# Side-chain recognition between a minibinder and an acylphosphatase

The target is an acylphosphatase from the PVC group.

Target sequence: MKSPGEQRREIFYSGHVQGVGFRYSVCHLAQRYEVSGFVRNLPDGRVHVVIEGPIKELRGLTTDIAQKMEHYIRSTKTSDLDASGEFEGFGIRF

Starting binder sequence: QSKEEEYIEQIDEIDEQMNELRRKIREARERGDDGGAEELEKEYAELKAEAEEIFNKLMALPQ

A model of the two together, with the target as the first chain:
């Protein structure tokens, strides 16, 4: 069940983002934040991140990912939505 | 090479195999070969479980 004020951020990363430990880095960074959701590789070569939580937590995690993975990311597409409340914890999705 | 890098490489290899299986499953379903697709889905599930186990080991490594 979602809490009031929670948001959902959907992010697609393009670049040399698969085969470089991107998903692991996201999961590791996500441990610092009050977020739920997942990270996965897409068949088209992108990395897909879905995070839900307080907007400040989403912004913090997004900034950390961008900074840590700067050299791998060529472009990023971000959408903000209302939280669904469907996730428990954050993890990798195969 | 570190243990971290070894696990990441193993997961990446499994990802490539899973992508190939996903393609083959889609093609089998499109031609009506549901029995063949079910066999491939079993293989896919085994690889997925292996990747999840390796990822758990990766996340449990000391920093």

All structures here are computed rather than measured, so every effect on binding is a prediction.

## The binder's second helix

Here is the call for F55Y: predicted binding is far down from the starting design, the first incumbent. The binder's Phe55, in helix 2, nestles among the target's Tyr24, Cys27, Ile92 and Phe94. With tyrosine there, the binder has no reliable modeled placement. The added hydroxyl probably finds neither room nor a partner in this largely nonpolar pocket.

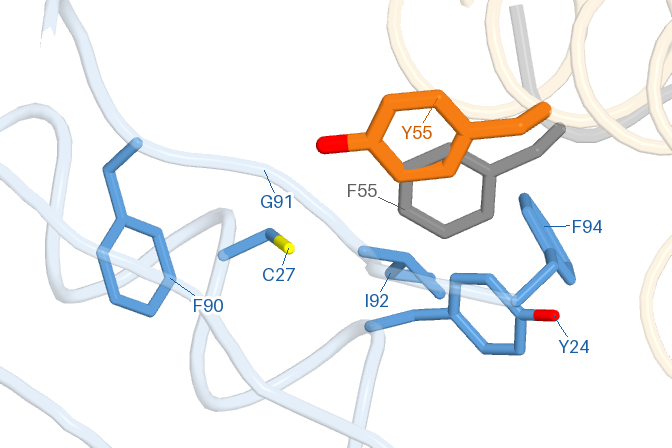
F55Y amid the target's Tyr24, Cys27, Ile92 and Phe94, with the old side chain gray, the new one orange and target residues blue. These views use one predicted model apiece and draw its polar contacts as dashes; only those that persist from model to model count as bonds in the text.

For this binder, A51L is predicted to hinder binding severely. Leucine touches the target's Phe94 just as the binder's Ala51 does, but the binder's Ile11 and Phe55 both lose their hold on that ring. The larger side chain seems to crowd a shared site at its neighbors' expense.

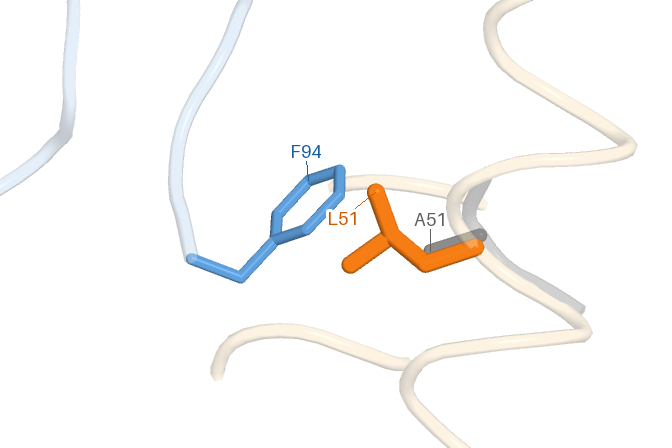
A51L beside the target's Phe94.

Mutant L58Y has greatly diminished target binding in the prediction. The binder's Leu58 leans on the target's Tyr24. Tyrosine keeps that contact and also reaches the target's His28, forming a hydrogen bond. Across on helix 1, however, the binder's Glu4 loses its hydrogen bond and packing with Tyr24, and its Ile8 shifts from the target's Gly21 to Tyr24. The new bond apparently cannot pay for accommodating the ring.

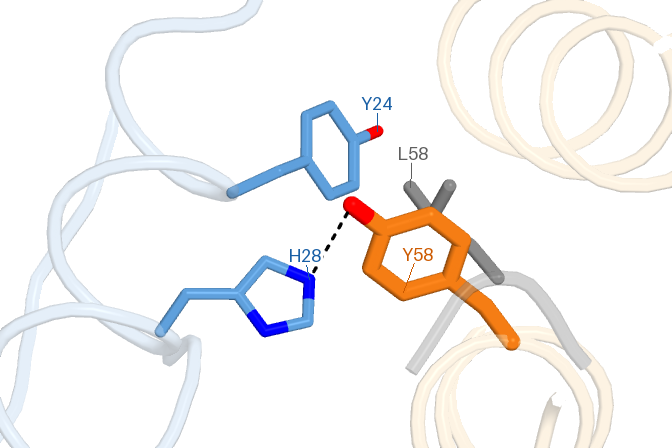
L58Y with the target's Tyr24 and His28.

## The polar patch and the periphery

For the D15N variant, the computed strength of binding shrinks drastically. The binder's Asp15, in helix 1, forms a salt bridge with the target's Arg23 and a hydrogen bond with its Asn41. Asparagine is nearly the same shape but uncharged, and the complex no longer settles into a trustworthy arrangement. This points to the negative charge as the important feature.

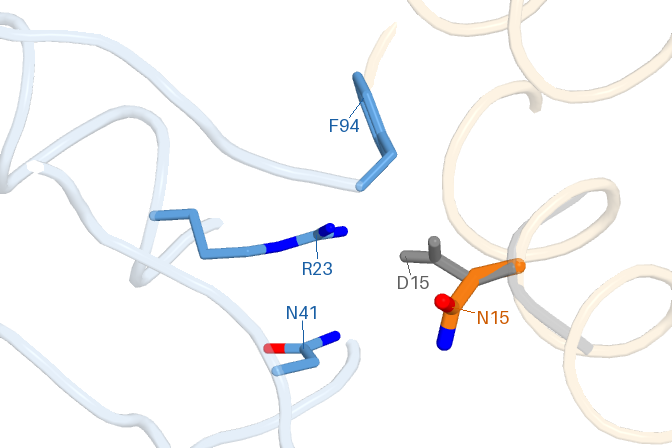
D15N laid onto the incumbent's pose, near the target's Arg23, Asn41 and Phe94.

Consider D34F. Relative to the incumbent, predicted affinity is neither raised nor lowered. Neither aspartate nor phenylalanine at this helix 2 position makes steady contact with the target, so the new ring has nothing to grip. A hydrogen bond appears between the binder's Gln63 and the target's His28, without evident benefit, and the swap is not kept.

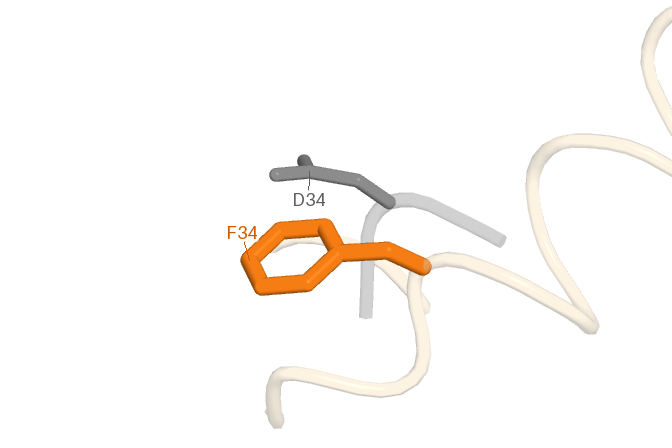
D34F, with no target residue close enough to be drawn.

## Around the target's Tyr24

Modeled binding with I8M holds. The binder's Ile8, in helix 1, rests against the target's Gly21, whereas the more flexible methionine lies against the target's Tyr24. The binder's Gln63 again bonds to the target's His28. One nonpolar contact appears to substitute for another, and the incumbent stays.

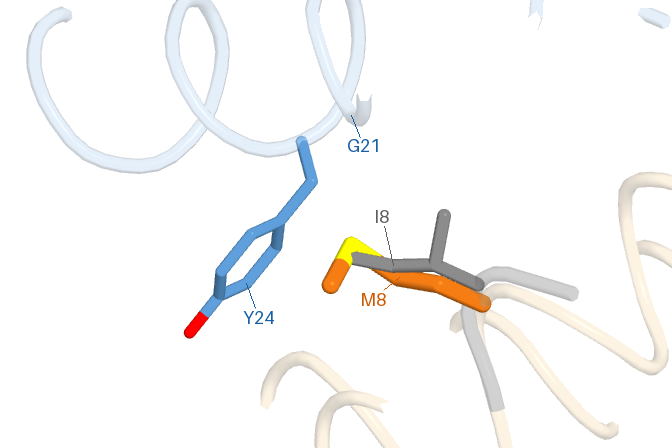
I8M near the target's Gly21 and Tyr24.

Here is the call for E4Q: predicted binding is flat. The binder's Glu4 both touches the target's Tyr24 and hydrogen-bonds to it, while glutamine keeps only the touch. The bond therefore seems to be worth little, as is common near an interface's edge, where water competes for polar groups. Glu4 is retained.

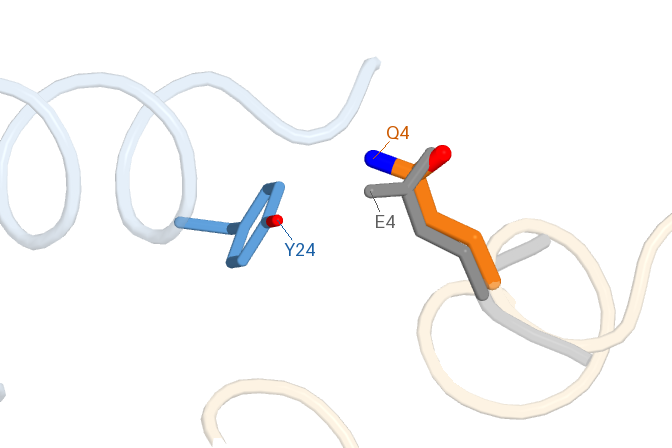
E4Q beside the target's Tyr24.

For this binder, L58W is expected to hinder binding greatly. Tryptophan spreads beyond leucine's partner, the target's Tyr24, onto Cys27 and His28. Yet the disturbance seen with tyrosine returns: the binder's Glu4 lets go of Tyr24, and its Ile8 moves there from the target's Gly21. Both aromatic swaps suggest that bulk here unsettles the way helix 1 meets the target.

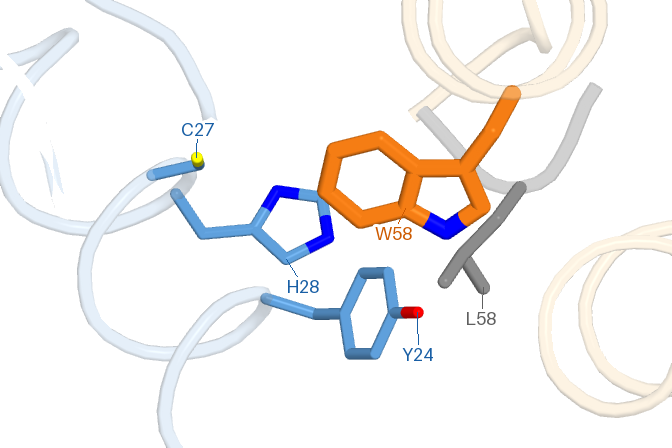
L58W with the target's Tyr24, Cys27 and His28.

Mutant M59S shows sharply diminished binding in the model. The binder's Met59, in helix 2, stretches across the target's Tyr24, Cys27 and Gln31, but short, polar serine only grazes Tyr24. The binder's Glu4 also parts from Tyr24, and its Phe55 from the target's Phe94. Methionine's long nonpolar chain probably both covers the target's helix and steadies the contacts nearby.

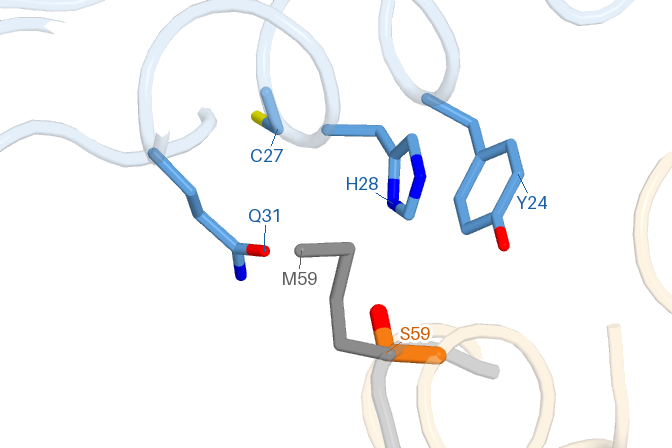
M59S facing the target's Tyr24, Cys27, His28 and Gln31.

## Between the target's Phe94, Tyr24 and Arg23

For the I11A variant, the predicted strength of binding shrinks steeply. The binder's Ile11, in helix 1, presses against the target's Phe94. With only a methyl group left, no dependable bound structure emerges. The likely cause is a gap beside the ring, where isoleucine supplies close nonpolar packing.

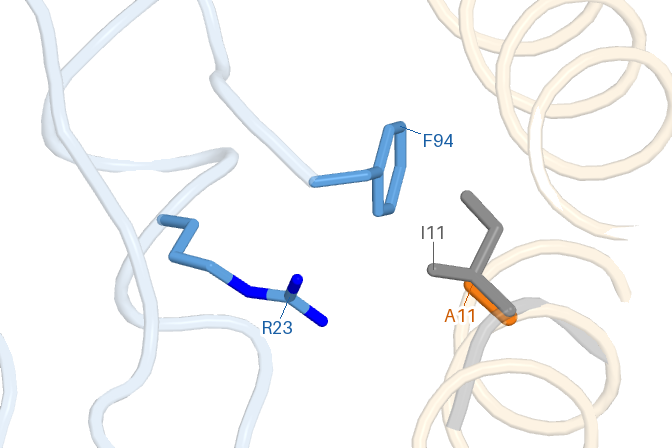
I11A near the target's Arg23 and Phe94.

Consider L58V. Against the incumbent, computed affinity is lowered, though less than with the aromatic swaps. Valine still meets the target's Tyr24, and the binder's Ile8 gains contact with that ring too, so no lost contact explains the decline. Valine is shorter and less comfortable in a helix, and leucine may simply offer the best fit of the residues tried.

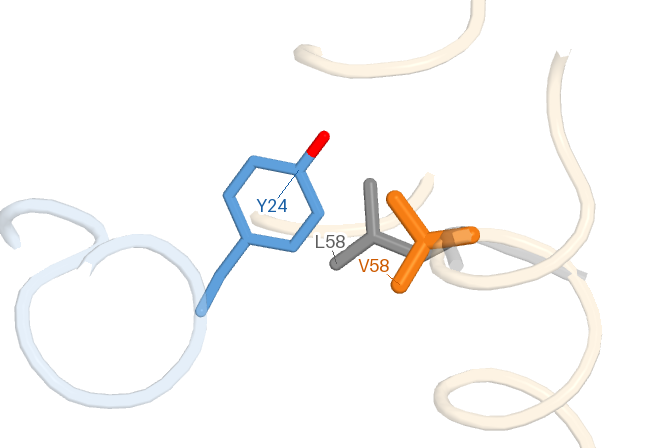
L58V beside the target's Tyr24.

Predicted binding with E52R holds. The binder's Glu52, in helix 2, lies along the target's Phe94. Arginine does the same and adds a hydrogen bond to the backbone of the target's Ile92. The binder's Lys48 also reaches Phe94, and its Gln63 bonds to the target's His28. These additions bring no net gain, so the swap is dropped, but the tolerated reversal suggests that charge matters little here.

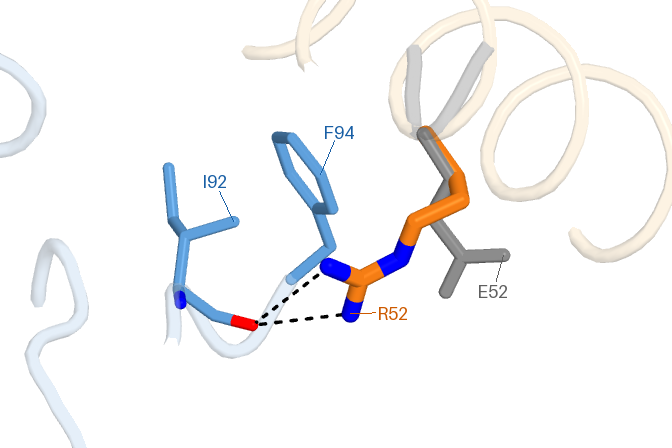
E52R with the target's Ile92 and Phe94.

Here is the call for D15S: modeled binding is down by a wide margin. Serine can hydrogen-bond to the target's Arg23, but it cannot reproduce aspartate's salt bridge, and the bond to the target's Asn41 is gone. The binder's Phe55 also loses the target's Phe94, while its Ile8 trades the target's Gly21 for Tyr24. As with asparagine, a neutral polar group seems a poor substitute for the carboxylate.

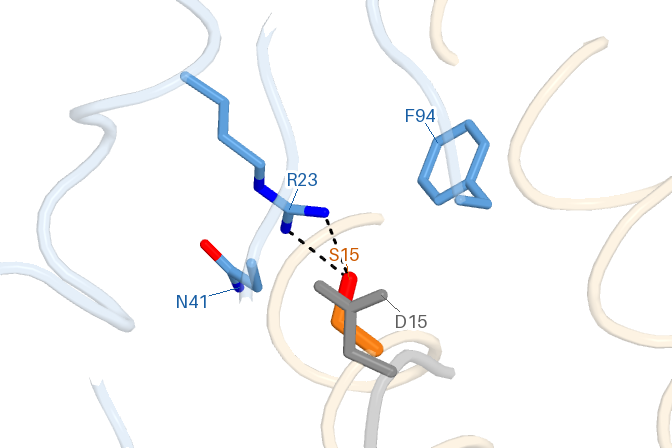
D15S near the target's Arg23, Asn41 and Phe94.

For this binder, I11W is predicted to hinder binding badly. Replacing the isoleucine that abuts the target's Phe94 with a broad indole leaves the docking uncertain. Taken with the alanine variant, this suggests a space of limited size, which can be overfilled as well as underfilled.

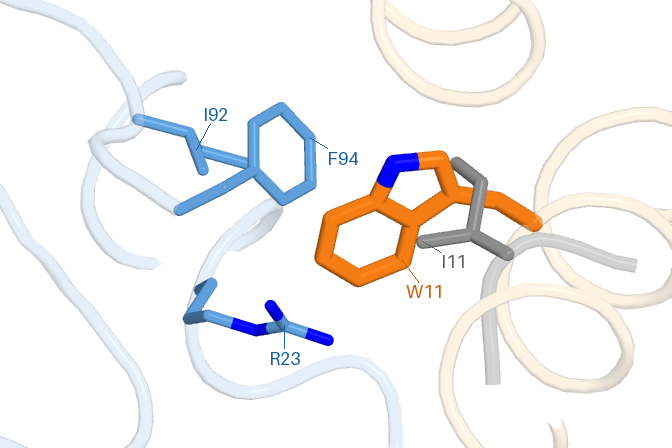
I11W among the target's Arg23, Ile92 and Phe94.

Mutant M18E has heavily diminished binding in the calculation. The binder's Met18, farther along helix 1, is another partner of the target's Phe94, and with glutamate the model finds no convincing way to seat the binder. A carboxylate is costly to strip of water and probably makes a poor cover for the aromatic ring.

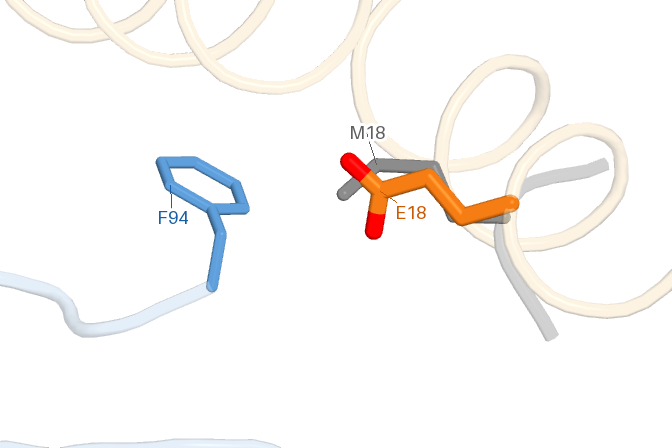
M18E beside the target's Phe94.

## The target's glycine loop and chain end

For the I8Q variant, the predicted strength of binding grows, and it becomes the incumbent. Where the binder's isoleucine rests on the target's Gly21, glutamine only brushes Val20, Gly21 and Tyr24. The binder also gives up hydrogen bonds from its Glu4 to the target's Tyr24 and from its Asp15 to the target's Asn41, along with the salt bridge from its Asp12 to the target's Arg23. The contacts do not explain the gain. Since methionine makes no difference, a polar side chain may just suit this spot beside the loop's backbone better.

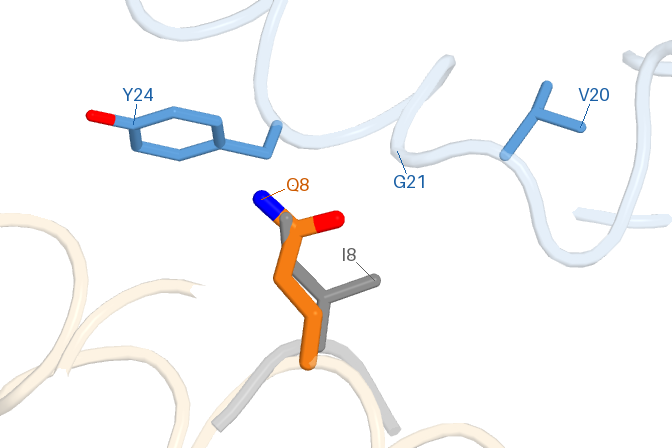
I8Q near the target's Val20, Gly21 and Tyr24.

Consider E52Y, added to the Gln8 design. Relative to that incumbent, expected affinity is raised, and both swaps are carried forward. Glutamate touches only the target's Phe94, while tyrosine lies against both Ile92 and Phe94 and hydrogen-bonds to the Phe94 backbone. The binder's Lys48 joins in against Phe94. Arginine earlier brought a backbone bond and the Lys48 contact without benefit, so the ring's wider nonpolar coverage is the likelier cause, although that comparison predates Gln8.

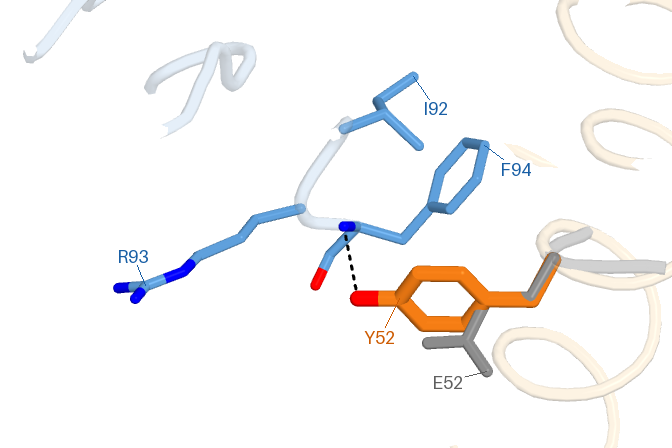
E52Y with the target's Ile92, Arg93 and Phe94.

Computed binding with I11T worsens greatly against the new incumbent. Threonine still touches the target's Phe94. The binder even regains the links from its Asp12 to the target's Arg23 and from its Asp15 to the target's Asn41, and its Gln63 bonds to the target's His28. Threonine is branched like isoleucine but smaller and polar, and the extra bonds apparently cannot offset a poorer nonpolar fit.

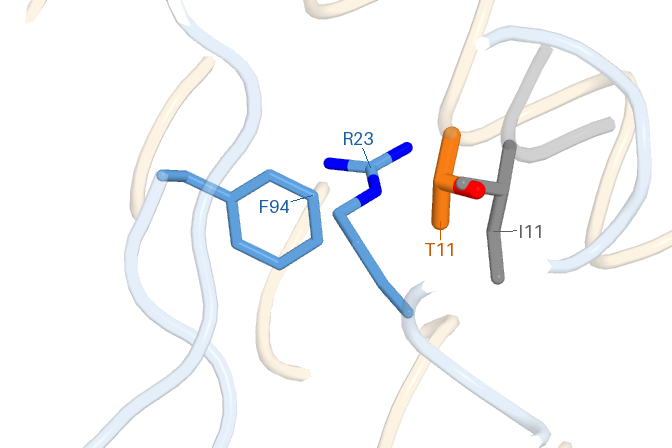
I11T near the target's Arg23 and Phe94.

Here is the call for A51L, now alongside Gln8 and Tyr52: predicted binding is far down. Leucine keeps alanine's contact with the target's Phe94, and the binder's Arg22 newly meets the target's Pro43, but the binder's Ile11 is again separated from Phe94. The same loss in both backgrounds supports the idea that position 51 must stay small to leave room for Ile11.

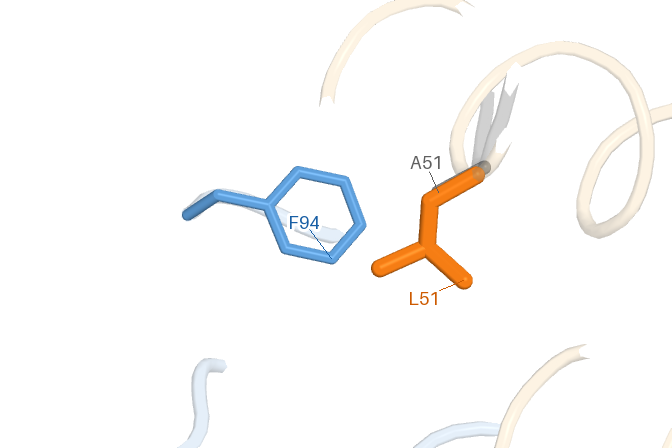
A51L next to the target's Phe94, in the design carrying Gln8 and Tyr52.

## What this target wants from a binder

The best design overall carries I8Q and E52Y. It is predicted to bind better than the starting design, and its interface is modeled with confidence.

Final binder sequence: QSKEEEYQEQIDEIDEQMNELRRKIREARERGDDGGAEELEKEYAELKAEAYEIFNKLMALPQ

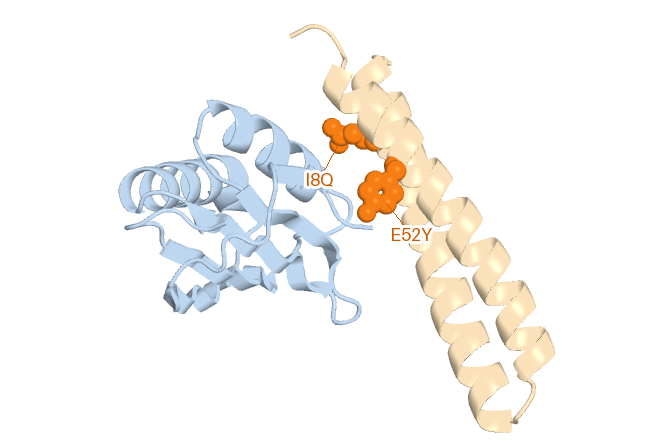
The whole final complex, with the target pale blue, the binder pale orange and the side chains changed by I8Q and E52Y as orange spheres.

The predictions favor a closely fitted nonpolar enclosure for the target's Phe94. On the binder, that means a medium-sized aliphatic Ile11, a nonpolar Met18, a small Ala51 and a Phe55 without a hydroxyl. At position 52 they favor tyrosine, which covers the target's Ile92 and Phe94 and bonds to the backbone.

Along the target's helix, they favor the binder's Leu58 against Tyr24 and its long Met59 across Tyr24 and Cys27, with Phe55 bridging the two nonpolar patches. The target's Arg23 calls for a negative charge at binder position 15, and glutamine is the preferred residue tried at binder position 8. Binder positions 4 and 34 tolerate the swaps made there.

The changes to avoid, by these predictions, are neutralizing the binder's Asp15, enlarging Ala51, resizing Ile11 or Leu58, and putting polar groups at positions 11, 18, 55 or 59. Added peripheral hydrogen bonds do not make up for a disturbed fit in the nonpolar core.